# Reshaping a nanobody against a glyoxalase family protein

The target is a glyoxalase family protein from Actinomycetes.

Target sequence: MSQTFTPYIMFPGNADEVFHYYQAIFGGELQIGHYSDVDTSKFPFDPPAEAVSHAELDGGLIHLAGGDGIAGPGRTLPPLDSDVYSFLIGLDSVPEAEALIAKLTGTGATVSMPFALAPWGDHYGQVTDRFGVMWAIVVPGTR

Starting nanobody sequence: QVQLQESGGGLVQAGGSLRLSCAASGNIFSLNFMGWYRQAPGKEREFVAAIVNFTTTFYADSVKGRFTISRDNAKNTVYLQMNSLKPEDTAVYYCASGLLQYWGQGTQVTVSS

Here is the predicted structure of the unmutated complex.
């Protein structure tokens, strides 16, 4: 088996909405399961029927997996947004990057850093999507 | 494909201890939920303990304080440490994963008075 890397996110209850949004933005095939699809009567917890048991988005611009988290007794789920991690997407052309950024800003993203030629020679920008996830977008400079 | 293999069952006197092991193989979402269920003769299979999302533990009320579930990720093995055993704990113990889609063949635990 070759080694792989896939971000795996335990969402705070909104995985269904987020995965469908990312499919619309980034493309790819979404495989998604809900707790309503299985018999949960023997589970030690009572998940909401619409909660995502597992999802995977692959084949478009990103490969992402995850599901809705399960809080233990007396705990709450952490929020999705982060000041610690973010994701970087490299694209082949400036028009492609501008189109992606426009899709994000047209659906509620905030520009964190305007997409422009950076001092190191790449085109670079940062947007934070409507769920609080930051996406850095880069087009490498010509060589 | 998930494969589960239990071991560690046996005969023990009341007040004694046993440690059950479940060796597991499979992909990450099949192993995200690992749990122990038990079935006494003539009864339905009942929940005992589980680890969910690799870290969150749940216990049936009847075993809290006596049983401890743990996981060794390097060995892909889940353990059930059973202390202060009672005759009522006598059952076949099953390892389960994958939202209860996958089950081991079971290991017998018999607690004599």
């Amino acid at each position: 088996m070759s080694q792989t890397f896939t971000p795996y996110i335990m969402f705070p209850g909104n995985a269904d909405e987020v995965f469908h949004y990312y499919q619309a933005i980034f493309g790819g095939e979404l495989q998604i399961g809900h707790y309503s699809d299985v018999d949960t009567s023997k589970f030690p917890f009572d998940p909401p029927a619409e909660a995502v048991s597992h999802a995977e988005l692959d084949g478009g611009l990103i490969h992402l997996a995850g599901g809705d988290g399960i809080a233990g007794p007396g705990r709450t789920l952490p929020p999705l947004d982060s000041d610690v991690y973010s994701f970087l997407i490299g694209l082949d052309s400036v028009p492609e990057a501008e189109a992606l950024i426009a899709k994000l800003t047209g659906t509620g993203a905030t520009v964190s850093m305007p997409f422009a030629l950076a001092p190191w020679g790449d085109h670079y920008g940062q947007v934070t999507d409507r769920f609080g996830v930051m996406w850095a977008i880069v087009v490498p400079g010509t060589r | 494909q998930v494969q589960l293999q239990e071991s560690g069952g046996g005969l023990v006197q009341a007040g004694g201890s046993l440690r059950l092991s479940c060796a597991a193989s499979g992909n990450i979402f099949s192993l995200n939920f690992m749990g122990w269920y038990r079935q006494a003769p003539g009864k339905e299979r009942e929940f005992v303990a589980a680890i969910v999302n690799f870290t969150t533990t749940f216990y049936a009320d009847s075993v809290k304080g006596r049983f401890t579930i743990s996981r060794d990720n390097a060995k892909n093995t889940v353990y059930l440490q059973m202390n202060s055993l009672k005759p009522e704990d006598t059952a076949v113990y099953y390892c389960a994963s994958g939202l209860l889609q996958y089950w081991g063949q079971g290991t017998q635990v018999t607690v004599s008075s």

All structures here, and all judgments of how a swap affects binding, are computed rather than measured.

## Trial 1: A50N

The binder's A50, in CDR2, just grazes target P44. The predicted binding verdict for A50N: greatly worsened.

The variant cannot be placed reliably on the target. Asparagine may be too large or too polar for this spot beside a proline ring. The starting design remains the parent sequence.

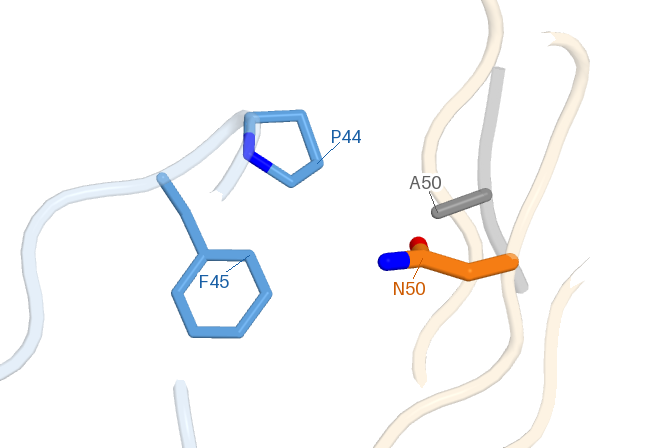
A50N with target P44 and F45, showing the old side chain in gray, the new one in orange and target residues in blue. Throughout, dashed lines are the polar contacts of just the one model drawn; the text goes by what most predictions agree on, which may be fewer bonds.

## Trial 2: N32Y and N53Q

N32 in CDR1 has no stable contact, while N53 in CDR2 rests against target M10. If N32Y and N53Q are applied together, predicted binding goes up.

Y32 hydrogen-bonds to the backbone of target S53. Q53 lies against target M10, G69 and I70 and hydrogen-bonds to the backbone of D68 and I70. Longer reach probably helps, though neither swap can be credited alone. Both enter the parent sequence.

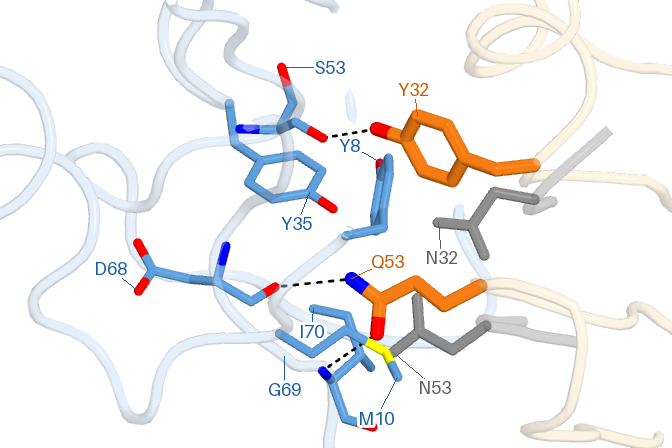
N53Q and N32Y with target Y8, M10, Y35, S53, D68, G69 and I70.

## Trial 3: L99N

L99 in CDR3 sits against target V38 and F43. Introducing L99N raises the binder's predicted affinity.

N99 keeps V38 but loses F43. Elsewhere, binder N27 gains a hydrogen bond to target E56, and binder Y32 settles against target Y35 and S53, while some other contacts fade. The benefit may come from this wider adjustment. L99N is carried forward.

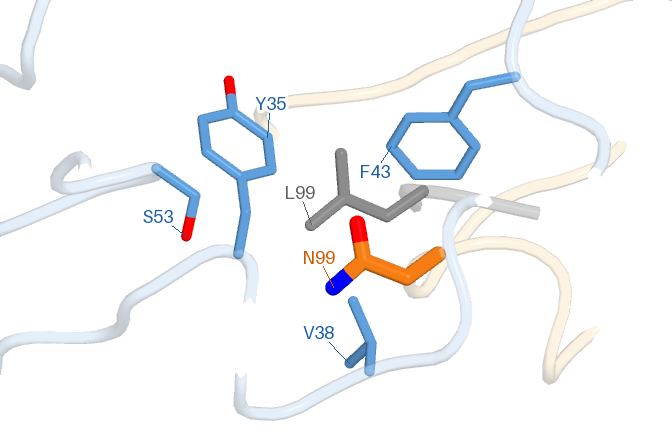
L99N with target Y35, V38, F43 and S53.

## Trial 4: N27D and F54K

N27 in CDR1 hydrogen-bonds to target E56, and F54 in CDR2 leans on target Y8. With N27D and F54K, the nanobody is predicted to bind more loosely.

Neither new residue holds a lasting contact. Aspartate is probably repelled by E56, and lysine offers Y8 no ring to lean on. Either could explain the loss, and both are dropped.

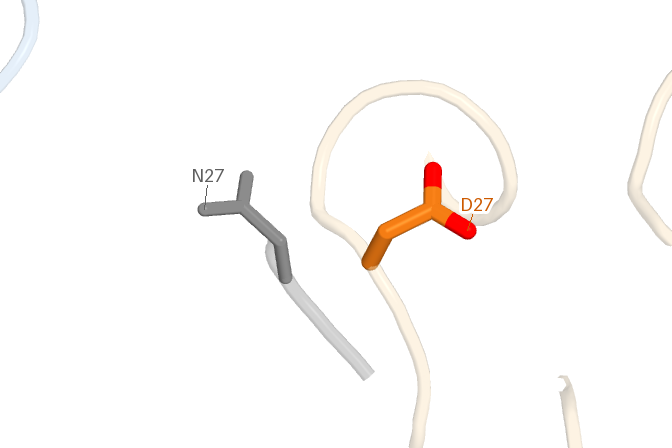
N27D, with the old binder laid onto the new pose and no target residue close enough to draw.

## Trial 5: F33L

F33 in CDR1 nestles against target F43, P44 and F45. If F33L is engineered in, the target is expected to find the binder a much looser partner.

L33 still reaches F43 and F45 but loses P44, and other CDR1 contacts slip. Since leucine is also hydrophobic, this target loop probably needs the ring's broad, flat shape. F33 stays.

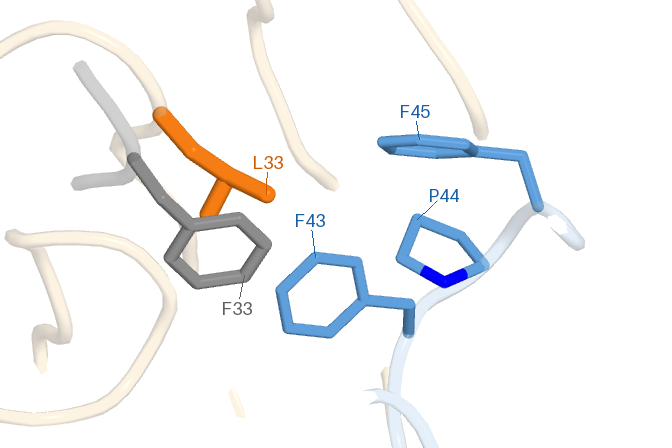
F33L with target F43, P44 and F45.

## Trial 6: A50S

This swap adds a hydroxyl to binder A50, at the edge of target P44. The computed verdict for A50S: binding is greatly worsened.

S50 brushes P44 just as lightly, so its own contacts do not explain the drop, though CDR1 loses contacts with target T6 and E56. Burying a polar group here may be costly. Alanine is kept.

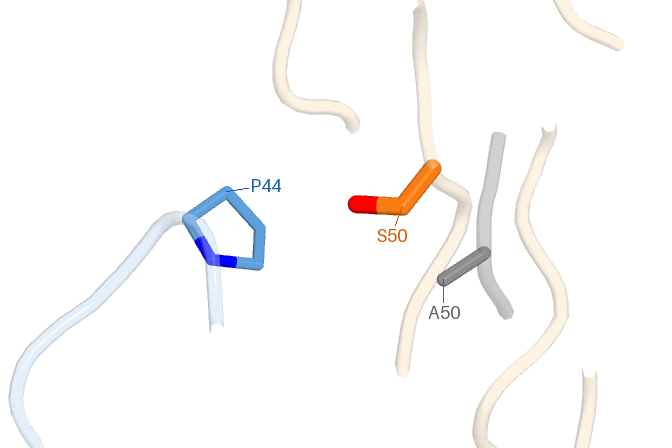
A50S with target P44.

## Trial 7: S30L

S30 in CDR1 makes only glancing contact with target H54. If S30L is applied, binding is predicted to go down.

L30 finds no stable partner, and the hydrogen bond from binder N27 to target E56 disappears. Serine may matter mainly for the shape of its loop. The parent sequence is unchanged.

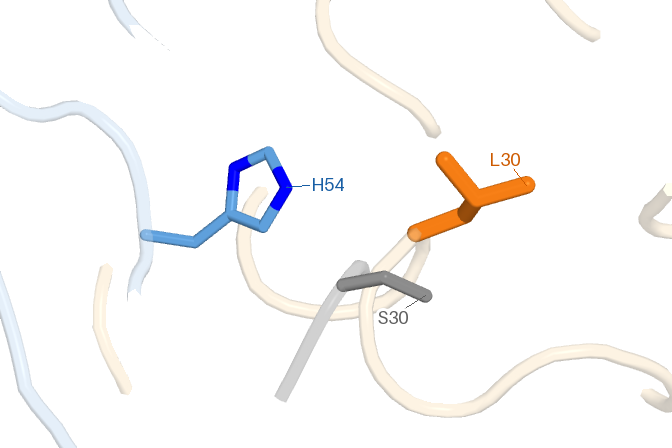
S30L with target H54.

## Trial 8: S30A and Y32V

In CDR1, S30 skims target H54, while Y32 lies against target Y35, S53 and H54. Introducing S30A and Y32V lowers modelled affinity.

A30 makes no lasting contact, and V32 touches target Y8 in place of the tyrosine's partners. Valine is probably too short to stand in for the ring, but losing the serine may also contribute. Neither swap is kept.

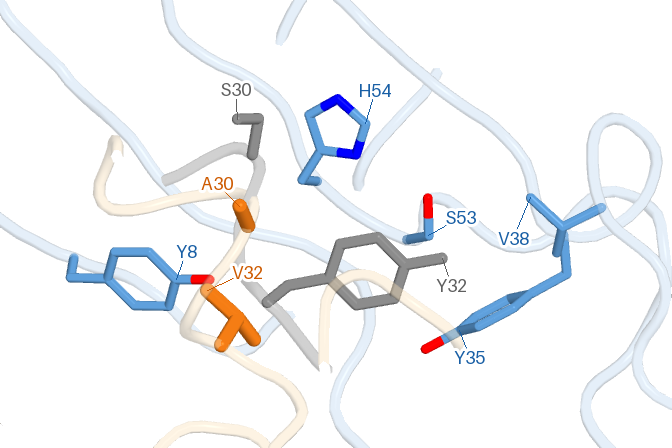
Y32V and S30A with target Y8, Y35, V38, S53 and H54.

## Trial 9: S30Y

Here an aromatic ring replaces binder S30, which lightly touches target H54. As for the effect of S30Y, the nanobody is predicted to bind more loosely.

Y30 gains no steady hold. Neighbouring binder F29 shifts from target T6 and Y8 toward Q31, H54 and A55, and binder N27 loses its bond to target E56. This again suggests a disturbed loop, and S30 stays.

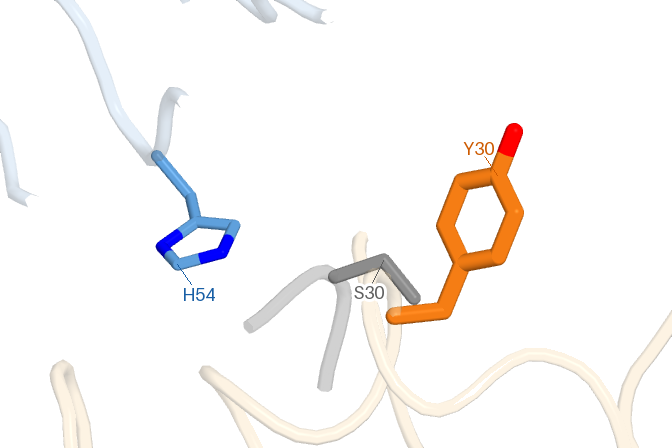
S30Y with target H54.

## Trial 10: Q53L and F58M

In CDR2, Q53 touches target Y8 and hydrogen-bonds to the backbone of target S53 and D68. Binder F58 covers target P44, F45 and I70. If Q53L and F58M are engineered in, the binder is expected to become a far looser partner.

No dependable model of the complex emerges. Leucine cannot make glutamine's side-chain hydrogen bonds and methionine lacks a ring, so either swap could be responsible. Both are discarded.

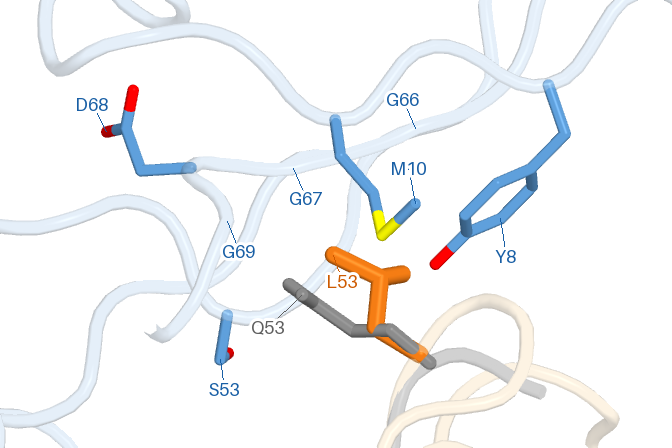
Q53L, with the variant laid onto the earlier design's pose, beside target Y8, M10, S53, G66, G67, D68 and G69.

## Trial 11: G98S

G98 in CDR3 has no consistent contact with the target. The predicted binding verdict for G98S: improved.

S98 only grazes target F43, which hardly explains the gain. Serine allows less backbone freedom than glycine and may steady the loop. G98S joins the parent sequence.

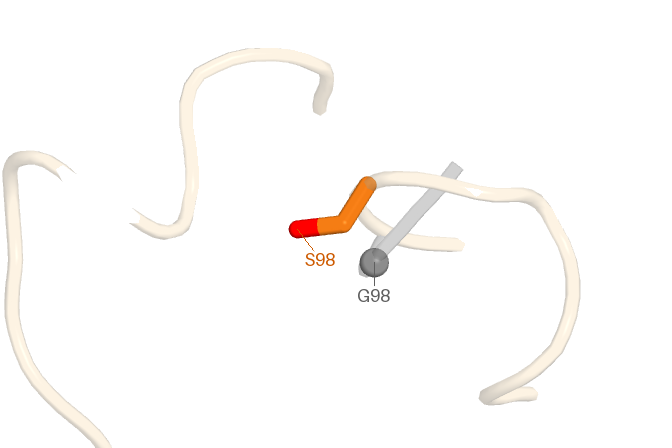
G98S, with no target residue close enough to draw.

## Trial 12: N27H and T56Y

N27 in CDR1 now only brushes target E56, and T56 in CDR2 touches target I70. If N27H and T56Y are applied, computed binding goes up.

H27 rests against E56 and hydrogen-bonds to it. Y56 spreads across target M10, G69, I70 and R75 and hydrogen-bonds to the I70 backbone. Binder Y32 and N99 also gain hydrogen bonds, to target H54 and S53 respectively. Both larger side chains plausibly help, though their shares cannot be separated. Both are carried forward.

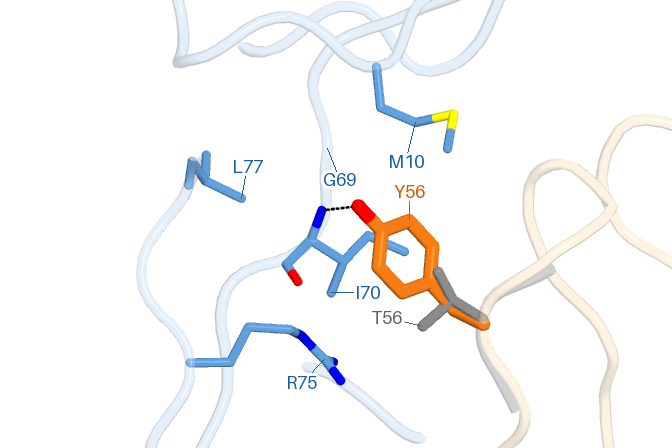
T56Y with target M10, G69, I70, R75 and L77.

## Trial 13: F58P and N99D

F58 in CDR2 meets target P44, F45 and I70. N99 in CDR3 touches target V38 and F43 and hydrogen-bonds to target S53. Introducing F58P and N99D sharply lowers predicted affinity.

The binder's placement becomes too uncertain to read contacts from. Proline removes the aromatic surface and may distort the backbone, while aspartate would put a charge beside hydrophobic residues. Either could do harm, and neither is kept.

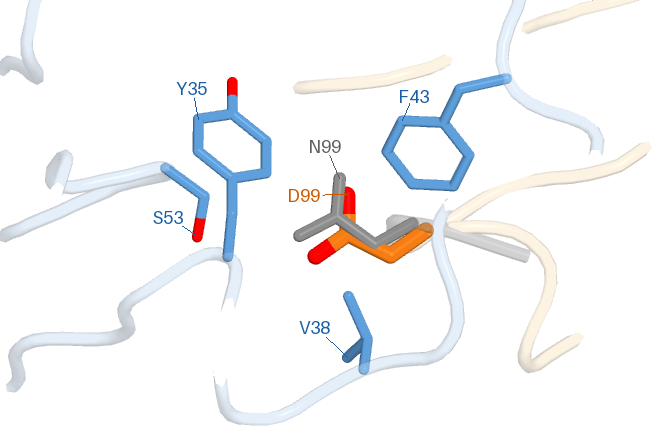
N99D with target Y35, V38, F43 and S53.

## Trial 14: Y32N and V52L

Y32 in CDR1 presses against target S53 and H54, hydrogen-bonding to the latter. V52 in CDR2 contacts target F45 and I70. With Y32N and V52L, the nanobody is predicted to bind far more loosely.

N32 scarcely reaches the tyrosine's partners, while L52 keeps those of valine. The missing ring is a likely cause, but leucine's bulk may also nudge CDR2, where Y56 loses target M10. The parent sequence stands.

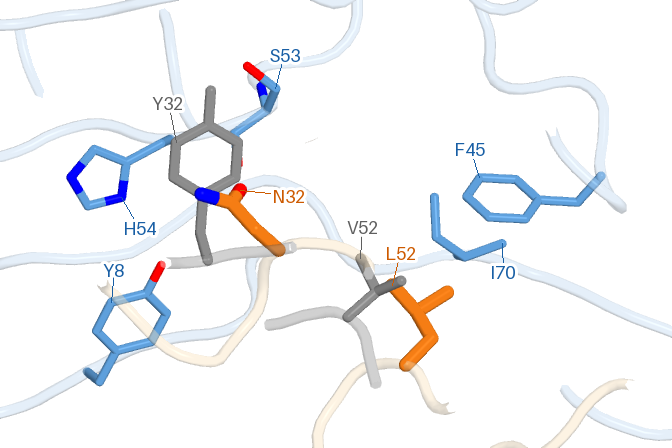
Y32N and V52L with target Y8, F45, S53, H54 and I70.

## Trial 15: Q101E

Q101 in CDR3 rests on target V38. If Q101E is engineered in, the target is expected to find the binder an essentially unchanged partner.

E101 has no lasting contact, which suggests that touching V38 from this position contributes little. The parent sequence keeps Q101.

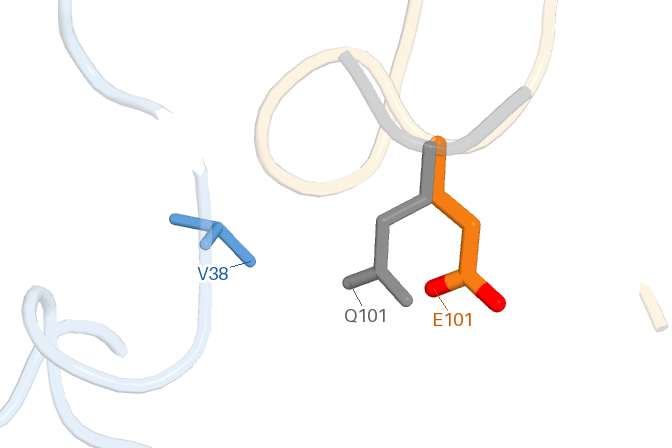
Q101E with target V38.

## Trial 16: H27D and F58Y

H27 in CDR1 hydrogen-bonds to target E56, and F58 in CDR2 lies over target P44, F45 and I70. The modelled verdict for H27D with F58Y: binding is worsened.

D27 places its negative charge near that of E56, and Y58 keeps P44 and F45 but loses I70. Repulsion is a plausible cause, although the added hydroxyl may share the blame. Both swaps are dropped.

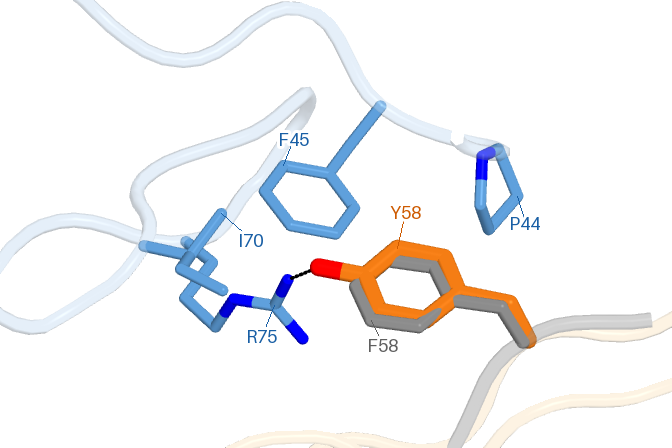
F58Y with target P44, F45, I70 and R75.

## Trial 17: N99V

N99 in CDR3 combines contact with target V38 and F43 with a hydrogen bond to target S53. If N99V is applied, predicted binding goes down steeply.

V99 keeps the hydrophobic contacts but loses the hydrogen bond. Binder H27 and Y56 also lose their bonds to target E56 and I70. The neutral amide may help seat the whole binder, so its loss would be felt at a distance. N99 stays.

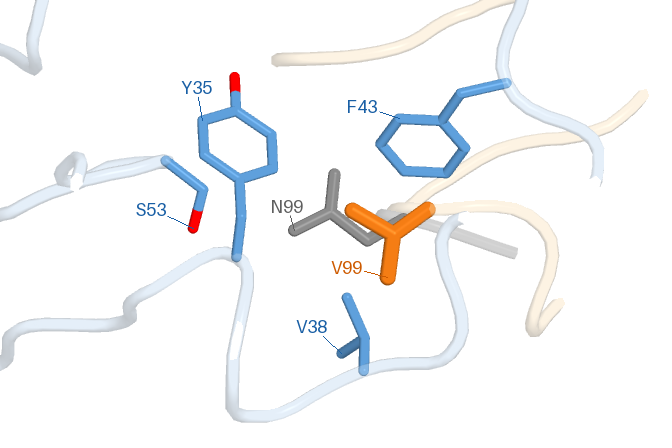
N99V with target Y35, V38, F43 and S53.

## Trial 18: Y56G

Y56 in CDR2 spans target M10, G69, I70 and R75 and hydrogen-bonds to the I70 backbone. Introducing Y56G greatly lowers expected affinity.

The variant has no trustworthy bound position. Glycine removes the entire side chain and probably loosens the loop as well. Y56 is retained.

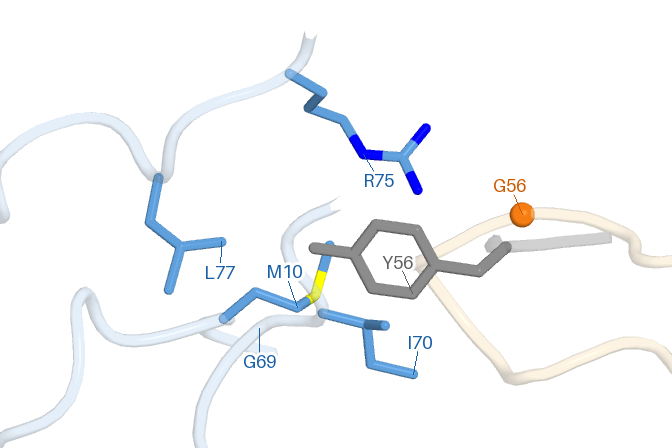
Y56G, with the variant laid onto the earlier design's pose, beside target M10, G69, I70, R75 and L77.

## What this target wants from a binder

The best design is the one from trial 12, carrying N27H, N32Y, N53Q, T56Y, G98S and L99N. It is predicted to bind far better than the starting design, and its interface is modelled with confidence.

Final sequence: QVQLQESGGGLVQAGGSLRLSCAASGHIFSLYFMGWYRQAPGKEREFVAAIVQFTYTFYADSVKGRFTISRDNAKNTVYLQMNSLKPEDTAVYYCASSNLQYWGQGTQVTVSS

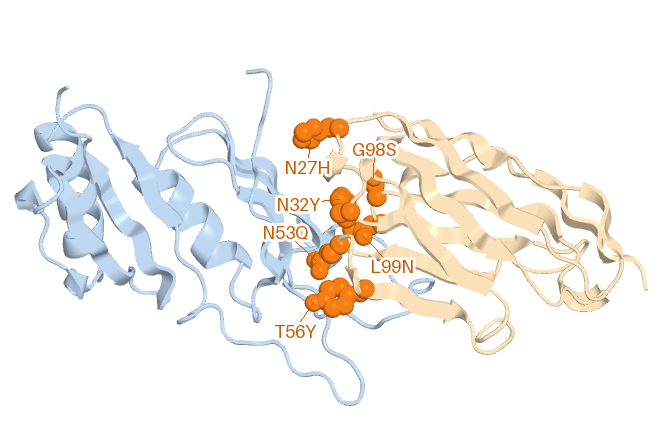
The whole final complex, with the target pale blue, the binder pale orange and side chains that differ from the start as orange spheres.

The predictions favor hydrophobic cover for the target loop at F43, P44 and F45, supplied by binder F33, F47, V52, F58 and L100. The case for a ring is clearest at position 33, since F58 changes only alongside other swaps. Next to this patch, target K42 forms a salt bridge with binder E44 and a backbone hydrogen bond with binder Y37.

Across the target's strands and its loop from D68 to R75, the predictions favor side chains that both fill space and form hydrogen bonds. Binder H27 reaches target E56, binder Y32 meets target H54, and binder Q53 and Y56 engage the target backbone. Binder F29 and F54 add aromatic contact around target Y8. At binder position 99, neutral, polar asparagine fares better than leucine or valine despite its hydrophobic neighbours.

Small binder residues with little direct contact matter too: the predictions favor serine at 30 and 98 and alanine at 50, while 101 accepts glutamine or glutamate. They argue against bulk at 30, polarity at 50 and losing the ring at 33 or 56. On the weaker evidence of paired swaps, they also disfavor a smaller residue at 32 and a negative charge at 27, facing target E56.